# Mutating a minibinder against the Ty3 integrase catalytic domain

The target is the integrase catalytic domain of the Saccharomyces cerevisiae transposon Ty3-G Gag-Pol polyprotein.

Target sequence: LQPLPIAEGRWLDISMDFVTGLPPTSNNLNMILVVVDRFSKRAHFIATRKTLDATQLIDLLFRYIFSYHGFPRTITSDRDVRMTADKYQELTKRLGIKSTMSSANHPQTDGQSERTIQTLNRLLRAYASTNIQNWHVYLPQIEFVYNSTPTRTLGKSPFEIDLGYL

Starting binder: DIEKKMMKKFDQYLKKRFSEDEVEERQKEFLKRYKDKISDDQKEFLKELFKDDPELLEFVKKL

The predicted pose of the binder on its target:
Amino acid sequence: LQPLPIAEGRWLDISMDFVTGLPPTSNNLNMILVVVDRFSKRAHFIATRKTLDATQLIDLLFRYIFSYHGFPRTITSDRDVRMTADKYQELTKRLGIKSTMSSANHPQTDGQSERTIQTLNRLLRAYASTNIQNWHVYLPQIEFVYNSTPTRTLGKSPFEIDLGYL
Amino acid sequence: DIEKKMMKKFDQYLKKRFSEDEVEERQKEFLKRYKDKISDDQKEFLKELFKDDPELLEFVKKL
Repeated sequence: LQPLPIAEGRWLDISMDFVTGLPPTSNNLNMILVVVDRFSKRAHFIATRKTLDATQLIDLLFRYIFSYHGFPRTITSDRDVRMTADKYQELTKRLGIKSTMSSANHPQTDGQSERTIQTLNRLLRAYASTNIQNWHVYLPQIEFVYNSTPTRTLGKSPFEIDLGYL
Repeated sequence: DIEKKMMKKFDQYLKKRFSEDEVEERQKEFLKRYKDKISDDQKEFLKELFKDDPELLEFVKKL
């Protein structure tokens, strides 16, 4: 009944999710924060730790997302203990950001994130399979490849839609 | 040729996306651009967020 609103501009409405189940690196990186601009489908893949708390999550977002793209109007995410925490909700509210969380059984909210995560996993297998203990080293290449690859639906890459160039 | 252009674009992407110096400079540029849109409450929040980064903390105090 309630499709996500049509994204009206670049980096105003973003989705966010985590990929878990990765082998820990030597610095205990074992999770990937996946952030997707709903307008362009451009994504950022940020290695992090399961021990990440709500304040640390906001710091990652400020450092790697907001400083490049501005504060979004909305963030849509799956239910995760960090995002359901009162602290996360307070922090996003103080920044003027509307935080929207899907239900545990709400696939429509996560359709875009699910497709991006499937692609990320394919790229991890392609680039990191022979050195999976250091998968984080390949995230910059994977992110660049993902954002440079035209989608079948739009015929344009996320970089083309967001930045206007190949 | 094309291969050289792709490697140059990738190298530029890596430098801008993952360089610690570029990330810190981007954070400062963002804060300067948004200074008139940051409420006093948000400014206090940013000071708390950056308390362990003396350079960014001093920058926020001057906004």

All structures and effects on binding are computed predictions, plausible but not measured.

## Step 1: Y13N + R26N + D41E

What do two asparagines and a longer acid do?

Result: Y13N + R26N + D41E scores about level with the start, which remains the running best. Originally, binder Y13 hydrogen-bonds to target E143, binder R26 rests against target S67 and Y68, and binder D41 pairs with target R94. The mutant has no reliable placement, so its contacts are unknown.

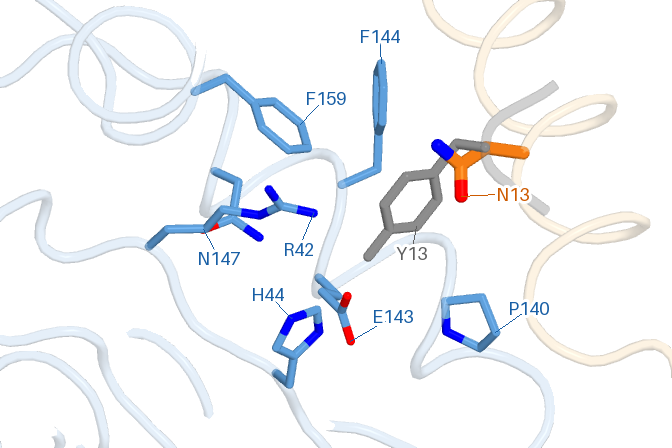
Y13N, with the old side chain gray, the new one orange, and target residues including E143, F144 and F159 blue. The close-ups each come from a single predicted structure, whose polar contacts are dashed; the description keeps to bonds found in a majority of the models.

## Step 2: K9T + R17M + F30Y

What follows from removing two positive charges and adding a ring hydroxyl?

Result: K9T + R17M + F30Y is a poorer predicted binder and is dropped. Methionine cannot keep binder R17's salt bridge to target E143, but an uncertain pose and simultaneous mutations leave the cause open.

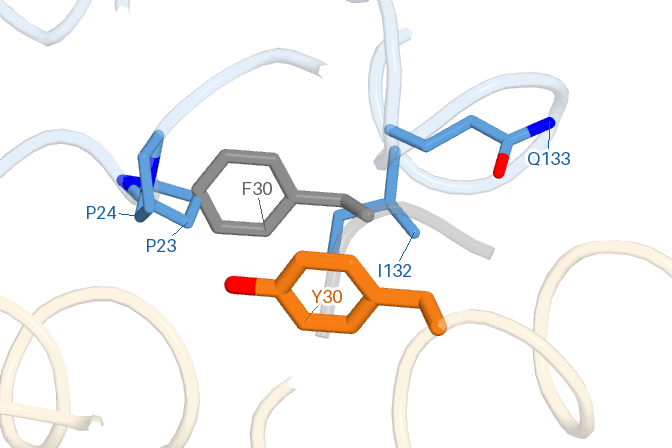
F30Y near target P23, P24, I132 and Q133, with the old binder overlaid on the new pose.

## Step 3: F45V

How does a smaller hydrophobic residue fare in the binder's third helix?

Result: F45V is a far better predicted binder and becomes the running best. Valine touches target L91, R94 and L95, as phenylalanine did. Binder Q42 now engages target L95 and binder L46 reaches target F62, although salt bridges to target R63 and R94 disappear. The smaller side chain may let the helix settle more snugly.

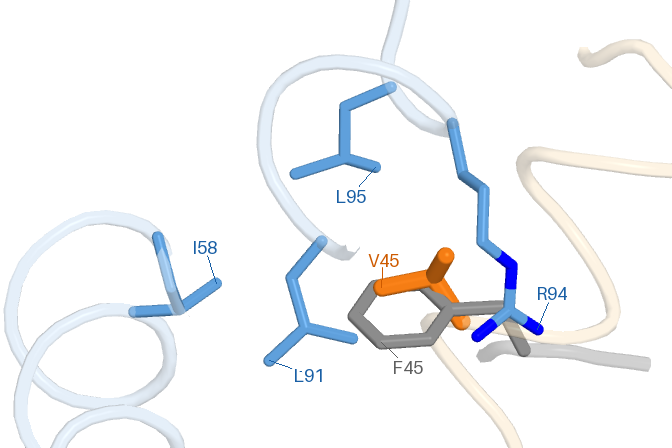
F45V beside target I58, L91, R94 and L95.

## Step 4: F30Y

What does the ring hydroxyl do alone?

Result: With F30Y the modelled interface deteriorates, so phenylalanine stays. Tyrosine keeps target F62, S67 and F71 and adds G70. Despite gains elsewhere, binder F10 and L14 lose target Q141 and P140 respectively, suggesting a disturbance of the first helix.

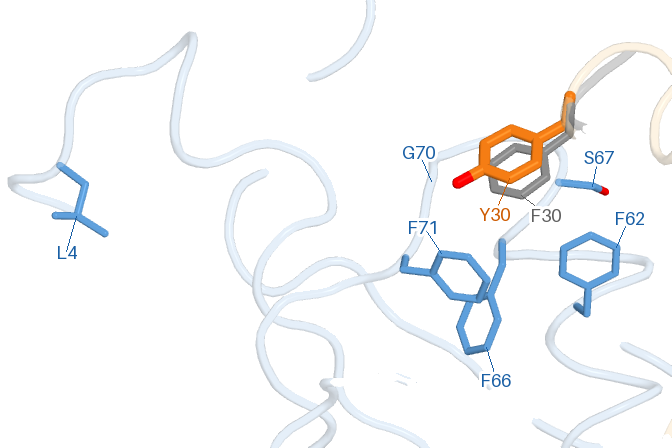
F30Y among target F62, S67, G70 and F71.

## Step 5: D1N + R17M + R26N

What if three charged residues become neutral?

Result: D1N + R17M + R26N is predicted to stabilize the complex and is carried forward. Binder M17 gives up arginine's polar bonds and lies against target H44 and Y68. Binder N26 hydrogen-bonds to the side chain and backbone of target S67, where arginine only packed. Binder position 1 makes no lasting contact, so the other mutations are likelier contributors, though neither is isolated.

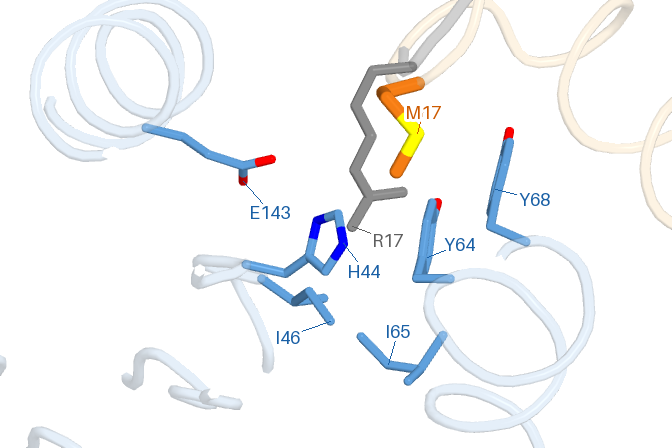
R17M with target H44, Y64, Y68 and E143.

## Step 6: E20Y + N26H + L49W

How does the binder respond to three new aromatic side chains?

Result: E20Y + N26H + L49W scores far below the running best and has no dependable pose. Tryptophan may crowd target I58 and D59, where leucine sat, or histidine may forfeit the hydrogen bonds to target S67.

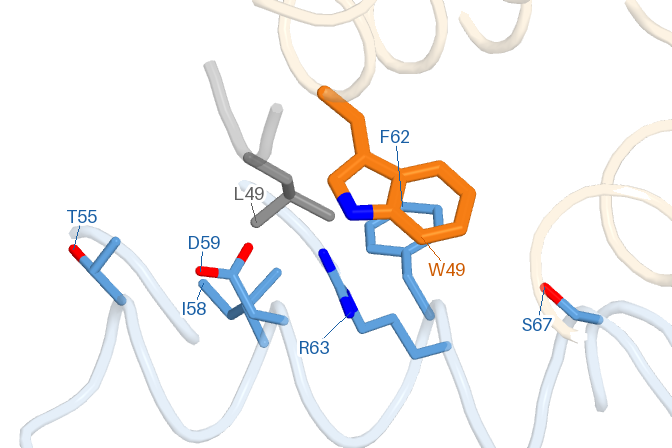
L49W near target T55, I58, D59 and F62.

## Step 7: L14M + E24Y + N26V

What comes of introducing methionine, tyrosine and valine?

Result: L14M + E24Y + N26V makes little predicted difference and is not kept. Binder M14 still meets target P140, and binder position 24 stays without steady contact. Binder V26 trades hydrogen bonds to target S67 for packing, so those bonds appear replaceable.

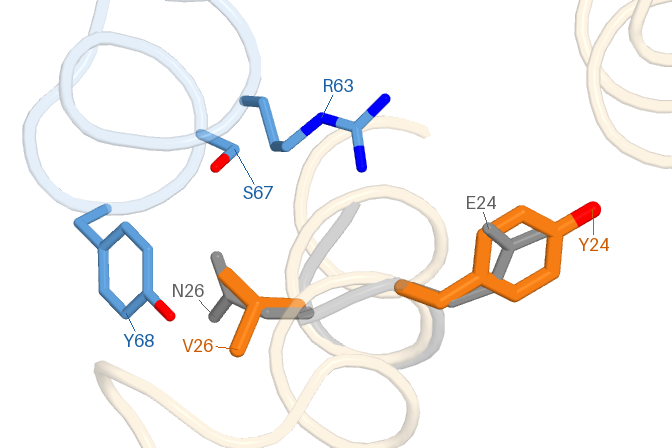
N26V and E24Y with target R63, S67 and Y68.

## Step 8: V23I + F30Y + L49I

What happens when tyrosine arrives with two isoleucines?

Result: With V23I + F30Y + L49I the modelled interface improves, giving a new running best. Each position keeps its target partners: R63 and Y64 for binder I23; F62, S67, G70 and F71 for binder Y30; I58 and D59 for binder I49. Target R94 switches its salt bridge from binder E48 to D41. These contacts do not explain the gain. Since F30Y alone was unfavorable earlier, its effect may depend on context, or the isoleucines may outweigh it.

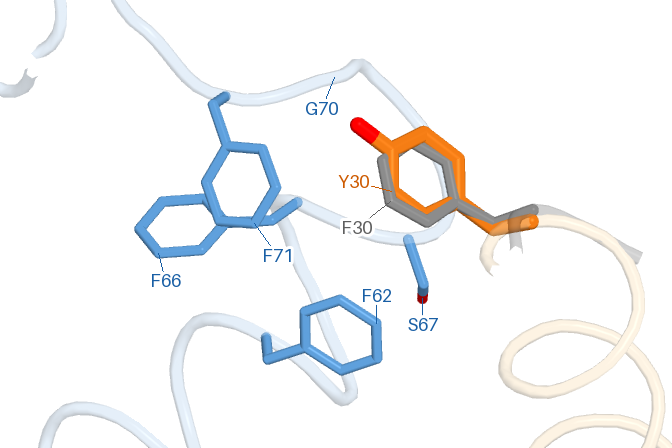
F30Y beside target F62, F66, S67, G70 and F71.

## Step 9: L14V + V45Y + E48Y

How do two third-helix tyrosines and a first-helix valine fare?

Result: L14V + V45Y + E48Y is predicted to destabilize the complex greatly, and its placement is uncertain. It returns bulk to binder position 45, beside target L91 and L95, and removes binder E48's charge pairing with target K87. Either could contribute.

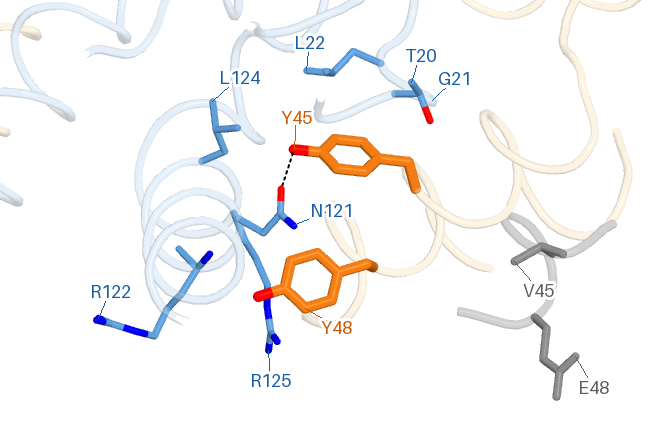
V45Y and E48Y near target L22, R122 and R125, with the old binder superimposed on the new pose.

## Step 10: K16V

Does the side chain at binder position 16 matter?

Result: K16V scores about the same, and lysine stays. Valine loses the packing against target Y68 but keeps the hydrogen bond to it, which uses the binder's backbone. The lysine side chain thus seems to add little.

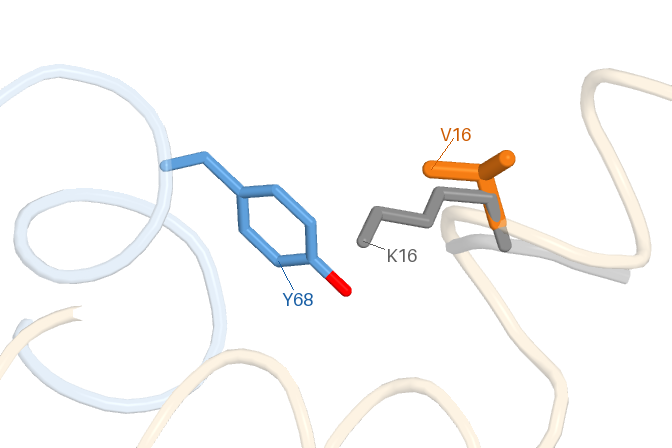
K16V next to target Y68.

## Step 11: M6L + Y30I + L31V

What do three branched aliphatic replacements do?

Result: M6L + Y30I + L31V is a much poorer predicted binder, with no trustworthy pose. Previously, binder M6 touched target F144, while binder Y30 and L31 both covered target F62. Shrinking that pair may leave the target's ring poorly buried.

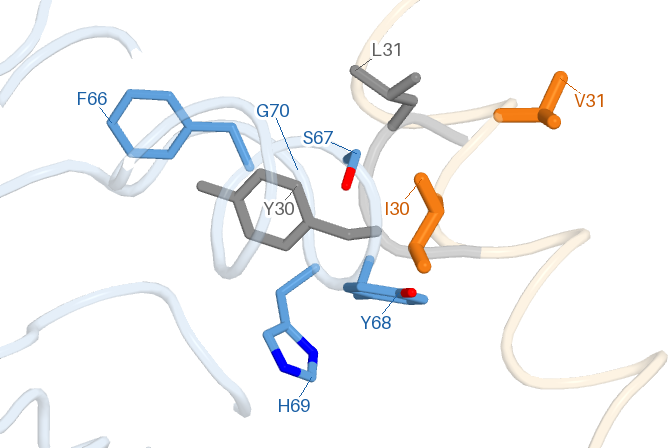
Y30I and L31V near target F66, S67 and Y68, with the old binder overlaid on the new pose.

## Step 12: K9Y + I23E + V45Y

What if an acid accompanies two tyrosines?

Result: K9Y + I23E + V45Y scores far below the running best and cannot be placed reliably. Glutamate puts charge where binder I23 lay against target R63 and Y64. V45Y again accompanies a large decline, consistent with crowding, though it is never tested alone.

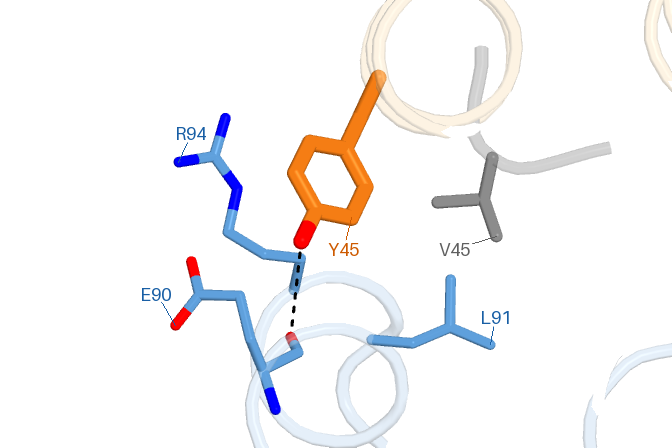
V45Y near target E90, L91 and R94, with the old binder superimposed on the new pose.

## Step 13: E48L

How does leucine compare with a salt-bridging glutamate?

Result: E48L is an equally good predicted binder, roughly, and is not adopted. Leucine loses the bridge to target K87, keeps target L91 and gains target T55. Nonpolar contact, along with gains elsewhere, may offset the lost charge pair.

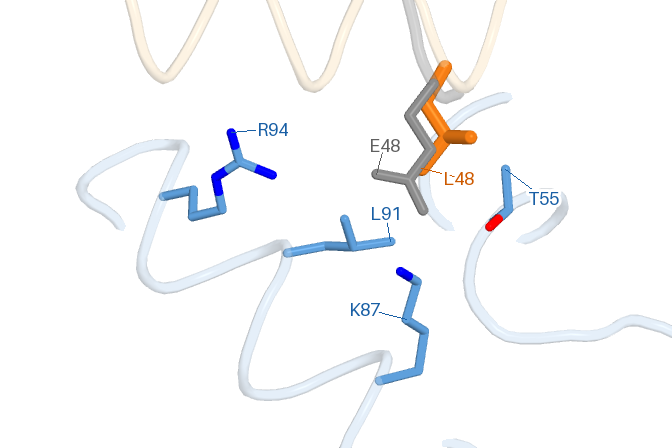
E48L among target T55, K87, L91 and R94.

## Step 14: M17F + D41Q + I49F

What do two phenylalanines and an amide bring?

Result: With M17F + D41Q + I49F the modelled interface deteriorates sharply, leaving the new contacts unknown. Glutamine cannot form binder D41's salt bridge to target R94, but step 3 improved while losing it. Rigid rings beside target Y68 or I58 are therefore likelier suspects.

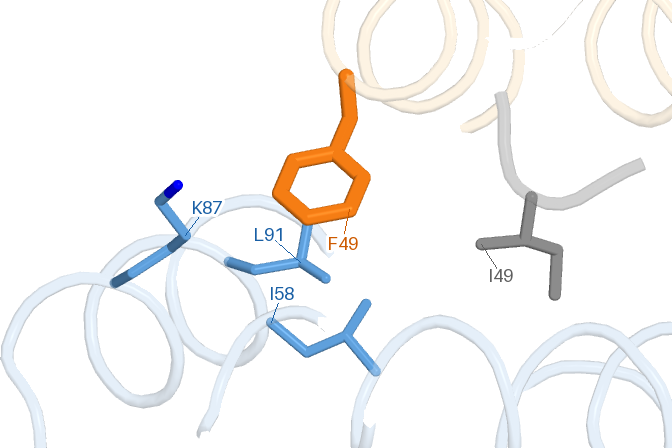
I49F near target I58, K87 and L91, with the old binder overlaid on the new pose.

## Step 15: E20H + Y30I + I49R

How do histidine, isoleucine and arginine work together?

Result: E20H + Y30I + I49R is predicted to destabilize the complex severely, and no clear pose emerges. Binder E20 only grazed target R63, so losing binder Y30's ring, or placing a long charged chain beside target I58, seems more consequential.

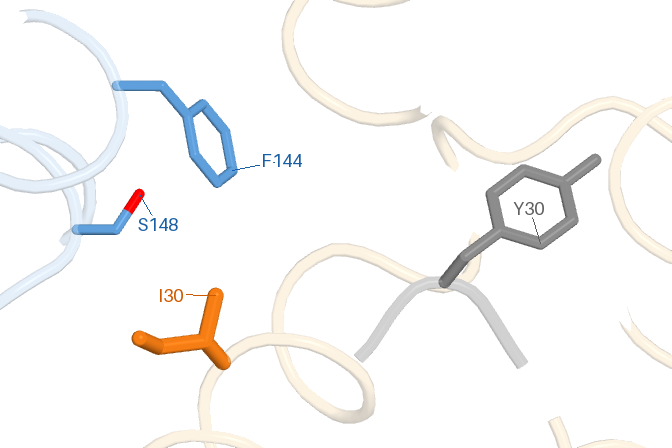
Y30I near target F144 and S148, with the old binder superimposed on the new pose.

## Step 16: F18I + Q27L + Y30H

What if a smaller ring comes with two aliphatic residues?

Result: F18I + Q27L + Y30H is a far poorer predicted binder. Binder I18 loses phenylalanine's contacts with target P140 and E143, and binder L27 exchanges target R63 for F71. Binder H30 hydrogen-bonds to the backbone of target S67 but leaves target F62. Lost aromatic packing plausibly outweighs the new bond.

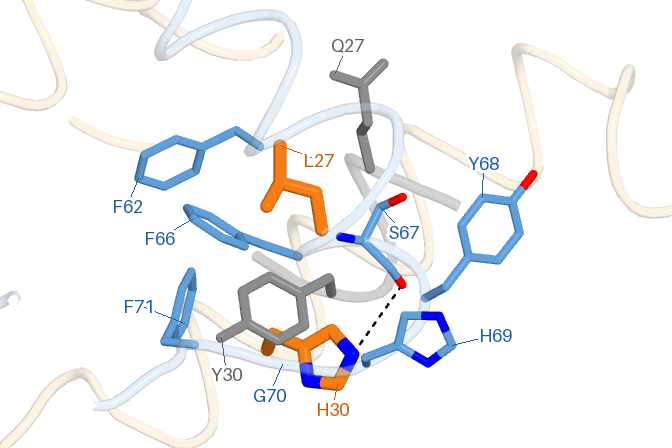
Y30H and Q27L with target F62, S67, G70 and F71.

## Step 17: F10Y + M17Y + Q27I

What do two first-helix tyrosines and an isoleucine change?

Result: F10Y + M17Y + Q27I scores about level with the running best, which stands. Binder Y10 adds a hydrogen bond to the backbone of target Q141, and binder Y17 bonds to target R42. Binder I27 keeps target F62 and R63. The added bonds may only repay the cost of taking polar groups out of water.

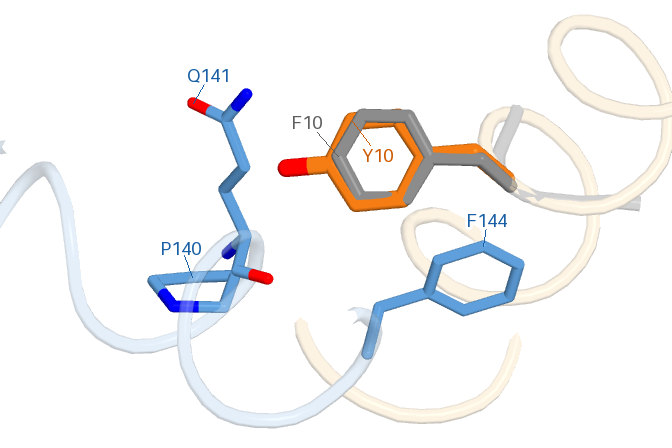
F10Y beside target P140, Q141 and F144.

## The final design and what the target wants

The overall best, a far better predicted binder than the start, comes from step 8 and carries D1N + R17M + V23I + R26N + F30Y + F45V + L49I.

Final sequence: NIEKKMMKKFDQYLKKMFSEDEIEENQKEYLKRYKDKISDDQKEVLKEIFKDDPELLEFVKKL

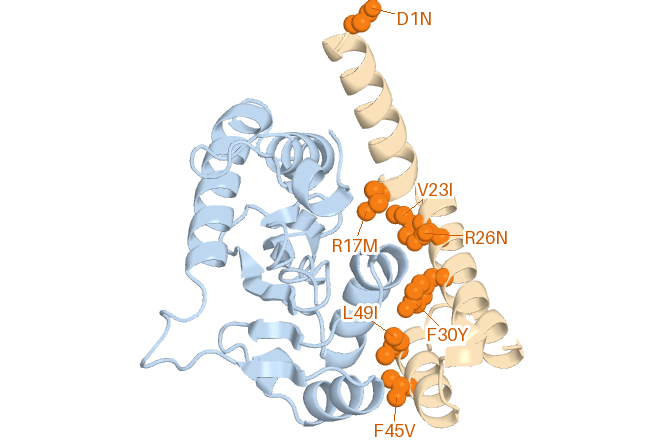
The final complex, with the target pale blue, the binder pale orange and the mutated side chains as orange spheres.

The predictions favor a largely hydrophobic face across three binder helices. In the first, binder F10, Y13, L14 and F18 cover the target patch around P140, E143 and F144. Methionine suits binder position 17, against target Y68, and tyrosine appears tolerated.

In the second helix, they favor isoleucine at 23, a compact residue such as asparagine or valine at 26 beside target S67, and tyrosine or phenylalanine at 30 against target F62 and F71. Every variant with isoleucine or histidine at 30 scores far lower, always alongside other mutations.

In the third, they favor modest aliphatic side chains: valine at 45 against target L91 and L95, the clearest single gain, and isoleucine or leucine at 49 against target I58. They argue against aromatic bulk at 45 and, less certainly, large or charged residues at 49. Extra hydrogen bonds and salt bridges do not reliably improve predicted binding.